Researcher: The target is a gelsolin-like domain-containing protein from Candidatus Helarchaeota archaeon: MSEPKIYHVIKGKLVEIKSAIFANGDSYVVEDPNRKILWIWIGSKSTVDEKFAAAEITQSELIKEHREFEIKSIEEGNEPNEFLDLFGESIKFVEGDVHSLLKHRENK

The starting nanobody, numbered sequentially along its chain, is: QVQLVESGGGLVQAGGSLRLSCGASGTLDSFLFMGWYRQASGKQRELVASISQGGSTSYADSVKGRFTISRDNAKNTVYLQMNSLKPEDTAVYYCKAILAFPTDDNSYWGQGTQVTVSS

A model of the two together, with the target as the first chain:
């Protein structure tokens, strides 16, 4: 059984992360191999540019390995049960964005 | 293969209104997102409005409250209603689409339509 993979969308790139912690200023891509869906989770405070870019990068970065997959977008707060079931109670939604997260990591 | 054709551009006085249309050769349900970009002379192209497959809309701060994106599935058309136009809205406006299915093609763009707002 394949586990879902989570990617953080950072400046036009997908960066794999291990924890389902979704910041409301950013977008994320989740591979759901059992349903054959690429979920694009869009934070409520992300810009219109970031929302559209997440969809573009999903197509450009993941298409070769996911030709049988469907791509679906999720607005924060409207998560389908199928998406939530991937993570159960481990999913967390937080305030913030990629700059805040990257700066904290670099300053450790 | 998807084709996008913009129309509705033109010359309008400041404070006026204009409606742009983006006609698609395929069904709108095939698109994950559609959006309107604009490019003013000497500037980078910027996304001003988007609409998702589910109908959710988003706007750049510079156009919120003045521009409205909408779709008509029966006509396979996405619209940009532009109200309270300002000279700084002068640009070539482009329609763009991203499919809800993986594809080898790059993003789909229209050829653009000129909007000129006179003071």
């Amino acid at each position: 059984m394949s586990e879902p993979k989570i990617y953080h969308v950072i400046k036009g790139k997908l960066v794999e992360i291990k924890s389902a912690i979704f910041a409301n200023g950013d977008s994320y891509v989740v591979e759901d191999p059992n349903r054959k869906i690429l979920w694009i989770w869009i934070g409520s405070k992300s810009t219109v540019d970031e929302k559209f870019a997440a969809a573009e990068i999903t197509q450009s970065e993941l298409i070769k390995e996911h030709r049988e997959f469907e791509i679906k977008s999720i607005e924060e707060g409207n998560e389908p049960n199928e998406f939530l079931d991937l993570f159960g109670e481990s999913i967390k939604f937080v305030e913030g964005d990629v700059h805040s997260l990257l700066k904290h990591r670099e300053n450790k | 293969q998807v084709q996008l054709v913009e129309s509705g551009g033109g010359l309008v006085q400041a404070g006026g209104s204009l409606r742009l249309s983006c006609g698609a050769s395929g069904t709108l349900d095939s698109f994950l997102f559609m959006g309107w970009y604009r490019q003013a002379s000497g500037k980078q192209r910027e996304l001003v409005a988007s609409i998702s497959q589910g109908g959710s809309t988003s706007y750049a701060d510079s156009v919120k409250g003045r521009f409205t994106i909408s779709r008509d599935n029966a006509k396979n058309t996405v619209y940009l209603q532009m109200n309270s136009l300002k000279p700084e809205d002068t640009a070539v406006y482009y329609c763009k689409a991203i499919l809800a299915f993986p594809t080898d093609d790059n993003s789909y763009w229209g050829q653009g339509t000129q909007v000129t707002v006179s003071s």

Modeller: All structures and outcomes here are computed predictions, with no experimental test behind them.

Researcher: Say whether S50→T with L99→M hurts or helps the nanobody's binding.

Modeller: It is predicted to help, and the pair becomes the working design. In CDR2, threonine keeps serine's contact with target F52 and also reaches V48, plausibly through its extra methyl group. In CDR3, M99 retains the backbone hydrogen bond to target Q59, and binder T103 gains a bond to that residue. Neither mutation can be credited alone.

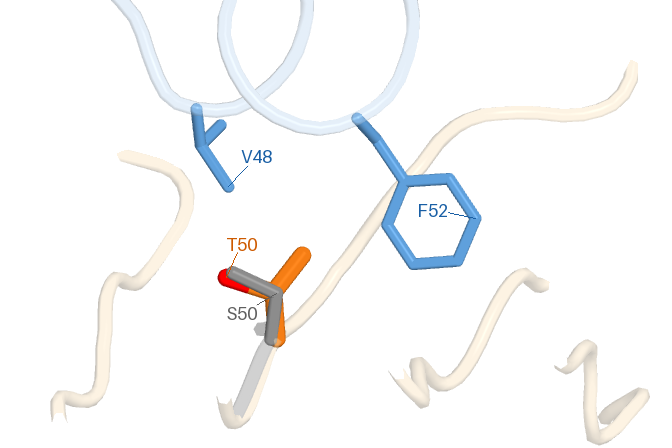
S50→T beside target V48 and F52, with the old side chain gray, the new one orange and target residues blue. In every panel, a dashed line is a polar contact in that particular model; the description keeps to bonds found in a majority of the models.

Researcher: Should F33→I be considered a downgrade from the working design?

Modeller: No, the prediction is essentially a lateral move, so F33 stays. Its ring, in CDR1, lies against target I42, F52, A55 and S73. The smaller isoleucine meets only K51 and F52, which suggests that the ring's wider reach is dispensable.

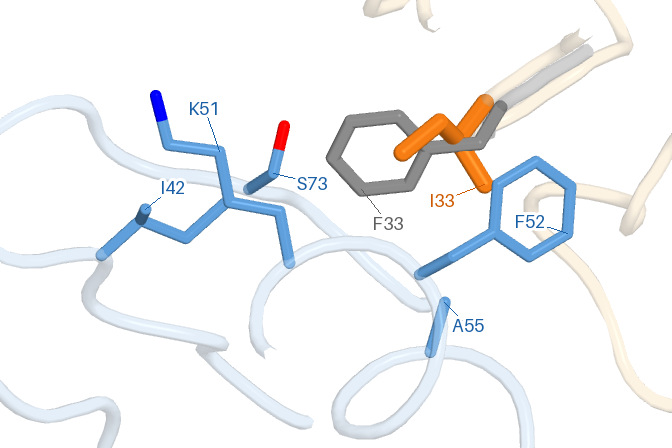
F33→I with target I42, K51, F52, A55 and S73.

Researcher: Would you expect P102→Y to help engage the target?

Modeller: Yes, it should help greatly, and it is carried forward. This CDR3 proline touches target I63 and R67, and tyrosine adds K64. A broad ring probably suits the isoleucine and the long hydrocarbon stems of lysine and arginine. Binder I98 also reaches target Q59, while T103 loses its bond there.

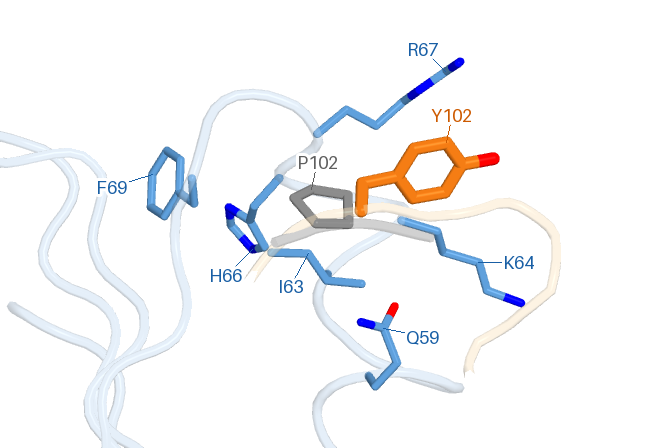
P102→Y near target I63, K64 and R67.

Researcher: Does S56→W with K96→S strengthen the hold?

Modeller: No, predicted binding stays roughly where it was, and neither is kept. In CDR2, tryptophan gives up serine's hydrogen bond to target E75 but rests against E75 and N78. In CDR3, shortening K96 removes its salt bridge to target E56 and most of its contact with F52. Gains and losses may cancel, or both positions may matter little.

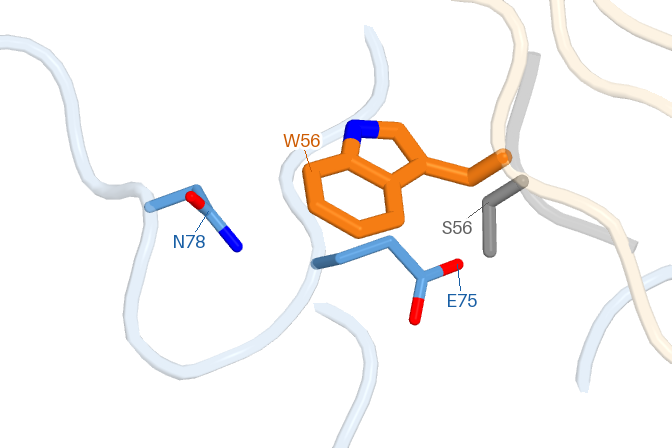
S56→W beside target E75 and N78.

Researcher: Pick the right word for binding with A100→G and Y102→P: stronger or weaker?

Modeller: Much weaker in the model, so both are dropped. Glycine preserves the backbone pairing with target I71, but proline gives up the contact with target K64. Undoing the helpful tyrosine is the likely cost, though a more flexible glycine could contribute.

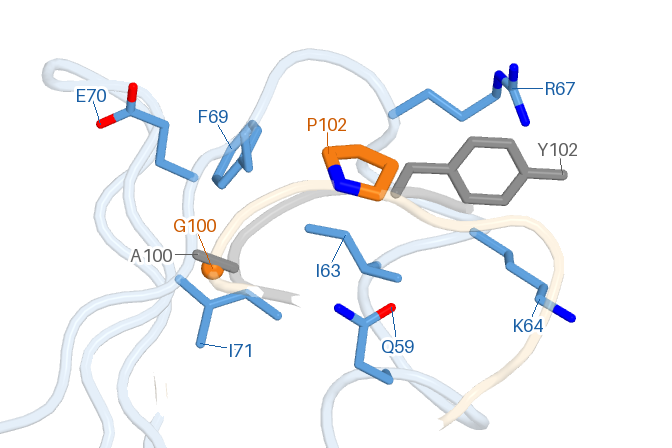
A100→G and Y102→P with target I63, K64, R67 and I71.

Researcher: Do L32→Y and F33→L together hurt or help?

Modeller: They hurt predicted binding and are set aside. In CDR1, L32 sits against target A55, I71, K72 and S73, and tyrosine extends to I40 as well. L33 is left with target K51 and F52, just like the harmless isoleucine earlier. That casts suspicion on the tyrosine without isolating it.

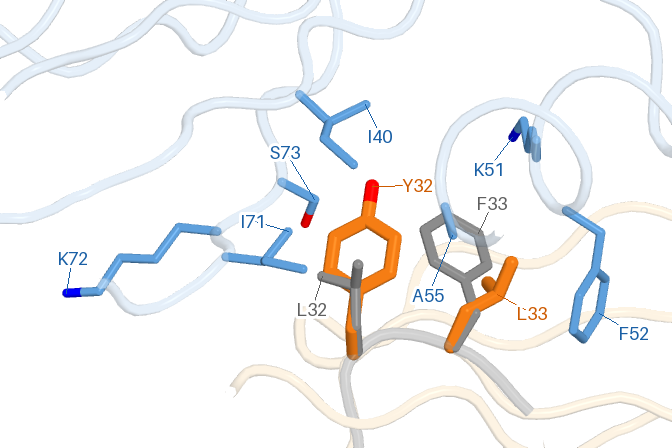
L32→Y and F33→L among target I40, K51, F52, A55, I71, K72 and S73.

Researcher: Is A100→Y a downgrade?

Modeller: Yes, a large predicted downgrade, so alanine remains. Its backbone hydrogen-bonds to the backbone of I71, in a target strand. With tyrosine, the model cannot place the nanobody reliably. A rigid, bulky ring may not fit beside that pairing, but there are no dependable contacts to confirm it.

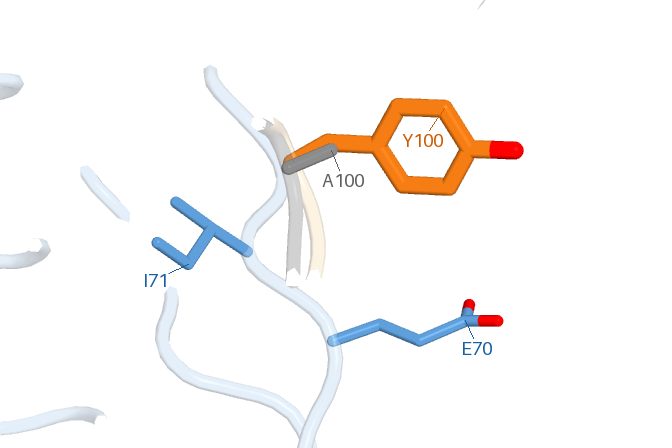
A100→Y near target E70 and I71.

Researcher: Would you expect A100→R to improve engagement?

Modeller: No, predicted engagement seems unaffected, and it is not adopted. Arginine keeps the backbone bond to target I71 and adds a salt bridge to E70. A long, flexible side chain apparently fits, but exposed charge pairs often gain little because water competes for them.

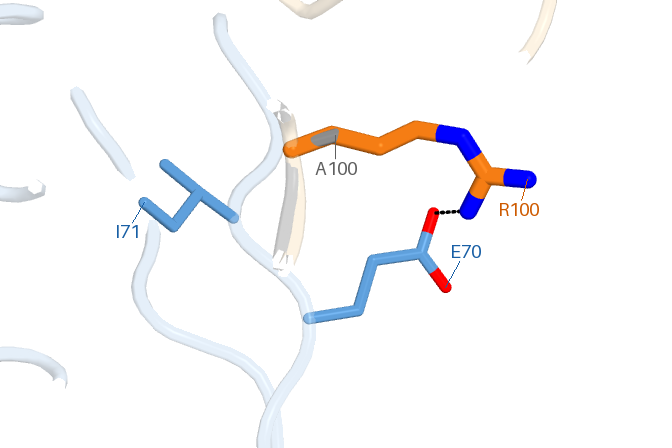
A100→R near target E70 and I71.

Researcher: Does M34→V strengthen the hold?

Modeller: Yes, it strengthens predicted binding and joins the working design. Both residues at this CDR1 position only graze target F52, and binder S58 loses a hydrogen bond to target K51, so the contacts don't explain the gain. Valine might support the loop better from within.

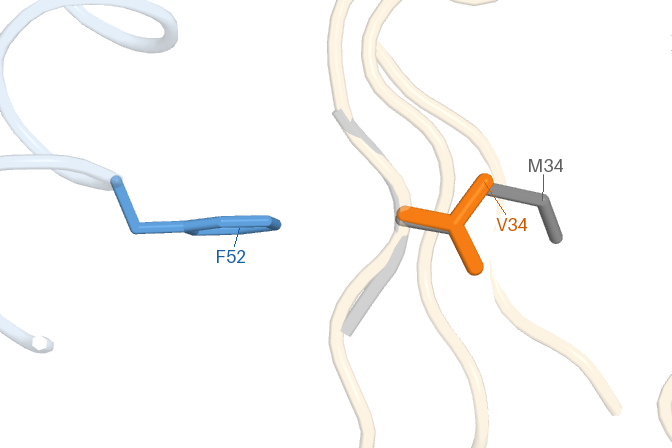
M34→V near target F52.

Researcher: With V34→P and N106→Q, is binding stronger or weaker?

Modeller: Far weaker by prediction, and neither stays. Beforehand, V34 skims target F52 and N106, in CDR3, touches target S60. Afterwards, no trustworthy binding arrangement emerges. Proline lacks a backbone NH and could disturb the fold at the base of CDR1, but the glutamine may share the blame.

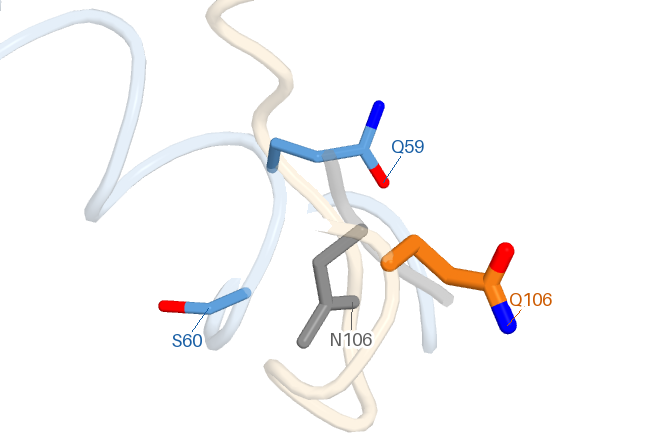
N106→Q near target Q59 and S60, with the variant laid onto the earlier design's pose.

Researcher: Say whether I98→V hurts or helps.

Modeller: Neither, according to the prediction, so I98 stays. Both side chains at this CDR3 position meet F52, A55, E56 and Q59 along a target helix. Valine is one carbon smaller, yet seems to offer enough branched hydrophobic surface.

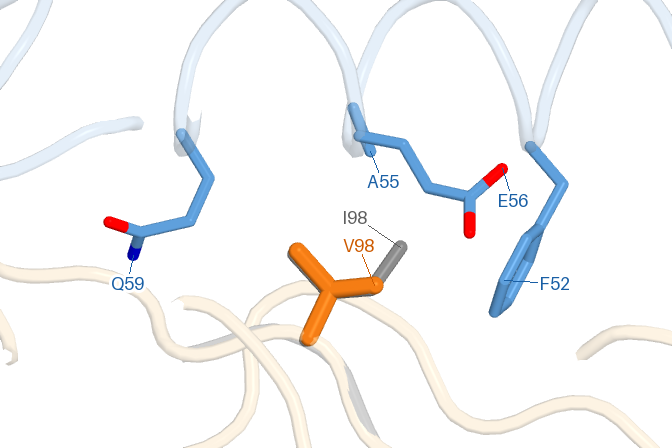
I98→V against target F52, A55, E56 and Q59.

Researcher: With V34 now present, would A100→G and Y102→P be a downgrade?

Modeller: Yes, again a large predicted downgrade, and the pair is discarded. The backbone bond to target I71 survives, and the K64 contact disappears as before. Binder S58 bonds to target K51 and binder T103 to Q59, but those additions do not appear to compensate.

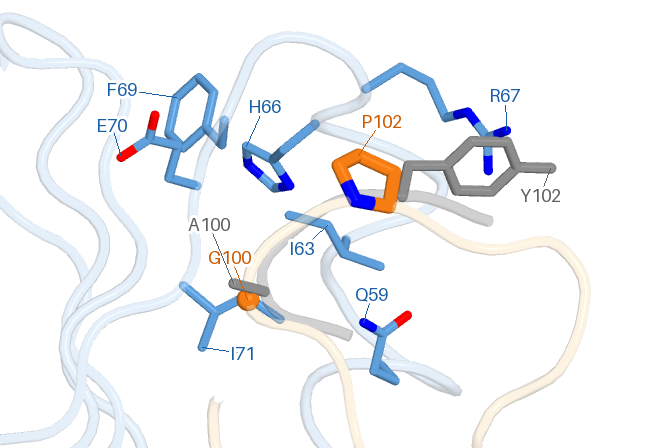
A100→G and Y102→P with target Q59, I63, R67 and I71.

Researcher: Would you expect S58→T to help?

Modeller: No, it should hinder engagement, so serine remains. Threonine keeps this CDR2 position's contacts with target V48 and K51 and adds a hydrogen bond to K51, while binder N106 reaches target Q59. These apparent gains leave the decline unexplained, and show that an extra bond need not improve a design.

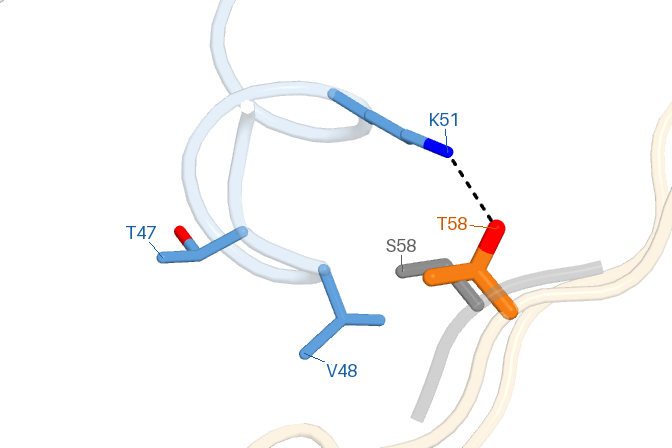
S58→T beside target T47, V48 and K51.

Researcher: Does F33→M with T50→F strengthen the hold?

Modeller: Yes, modelled binding strengthens, and both are carried forward. Methionine keeps target F52 and A55 but lets go of I42 and S73. F50 covers target V48 and F52 and adds K51, while binder S58 loses V48. Framework Y37 also gains a hydrogen bond to target E56. A ring at 50 and a flexible chain at 33 may fit together well around this hydrophobic patch, though their effects cannot be separated.

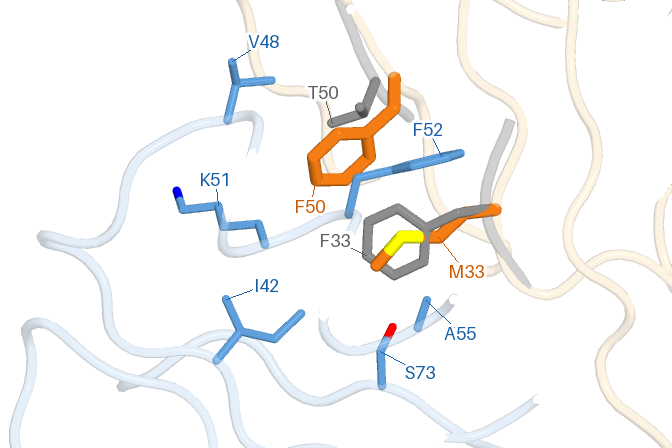
F33→M and T50→F with target I42, V48, K51, F52, A55 and S73.

Researcher: Pick a word for L32→F with Y59→H: stronger or weaker?

Modeller: Much weaker, the model predicts, so neither is kept. F32 adds target I40 and S73 to leucine's A55, I71 and K72, while binder M33 loses target A55. Binder position 59, in CDR2, hardly reaches target V48 with either residue. Position 32 is the likelier cause, but this step cannot settle it.

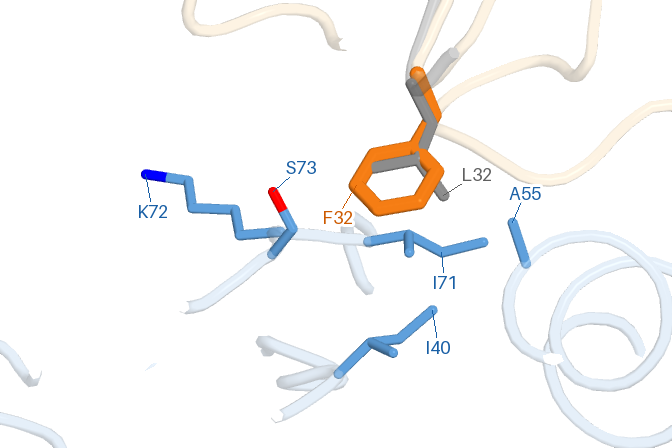
L32→F among target I40, A55, I71, K72 and S73.

Researcher: Does L32→F alone hurt or help?

Modeller: It hurts predicted binding badly, so leucine stays. The ring again adds target I40 and S73, and binder S56 gains a hydrogen bond to target E75. Phenylalanine is therefore enough for the loss, although the contacts don't show why. Together with the earlier tyrosine, this suggests that rings fit poorly between the target's helix and strand.

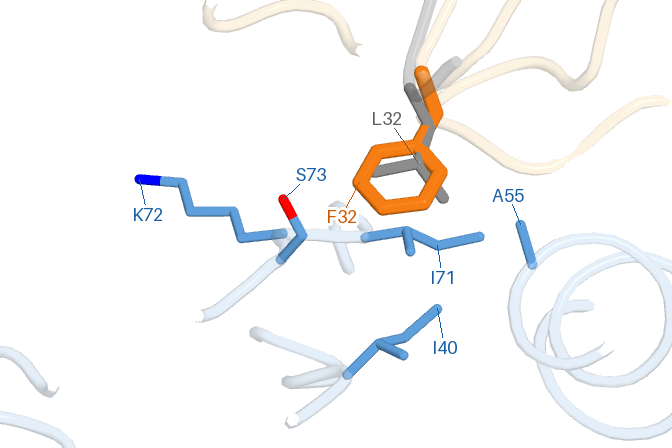
L32→F on its own, with target I40, A55, I71, K72 and S73.

Researcher: Should F101→P be considered a downgrade?

Modeller: Yes, a large one in the prediction, and it is not retained. F101, in CDR3, hydrogen-bonds through its backbone to target Q59, whereas proline makes no consistent contact. The nanobody shifts: its L32 leaves target A55 and K72, and its Y37 switches from target E56 to D49. Proline's restricted backbone and missing NH probably upset the loop.

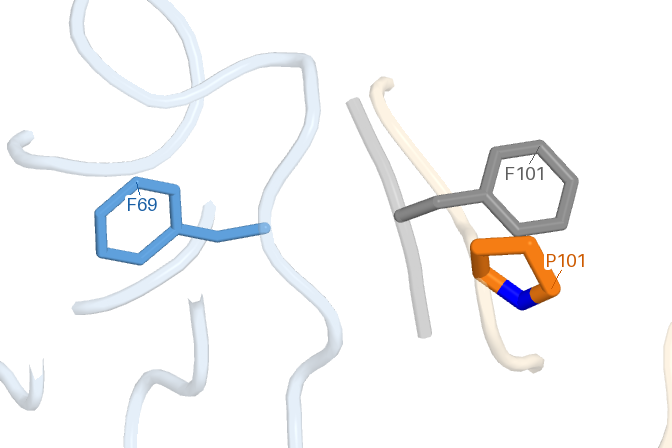
F101→P near target F69.

Researcher: Which design is best overall?

Modeller: The one carrying F33→M, M34→V, S50→F, L99→M and P102→Y. It has a confidently modelled interface and is predicted to bind far better than the start: QVQLVESGGGLVQAGGSLRLSCGASGTLDSFLMVGWYRQASGKQRELVAFISQGGSTSYADSVKGRFTISRDNAKNTVYLQMNSLKPEDTAVYYCKAIMAFYTDDNSYWGQGTQVTVSS

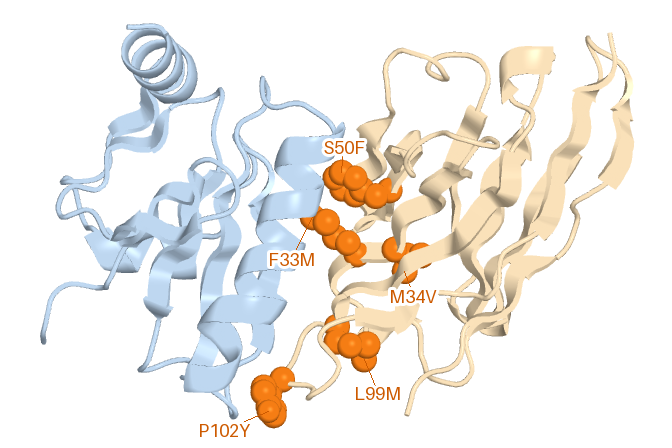
The final complex, with the target pale blue, the binder pale orange and side chains that differ from the start as orange spheres.

Researcher: What does this target want from a binder?

Modeller: The predictions favor hydrophobic cover over target V48, F52 and A55, supplied by binder M33, Y37, L47, F50 and I98. Position 33 accepts some nonaromatic replacements, and valine serves as well as isoleucine at 98. Tyrosine at 102, against target I63, K64 and R67, gives the clearest single gain. They also favor leucine at 32, valine at 34 and serine at 58.

CDR3 should keep its backbone bonds, from 99 and 101 to target Q59 and from 100 to target I71, with alanine or arginine at 100. The predictions argue against aromatic rings at 32 and 100, proline at 101 and 102, and possibly proline at 34. Adding a salt bridge to target E70 or a hydrogen bond to target K51 brings no predicted benefit in itself.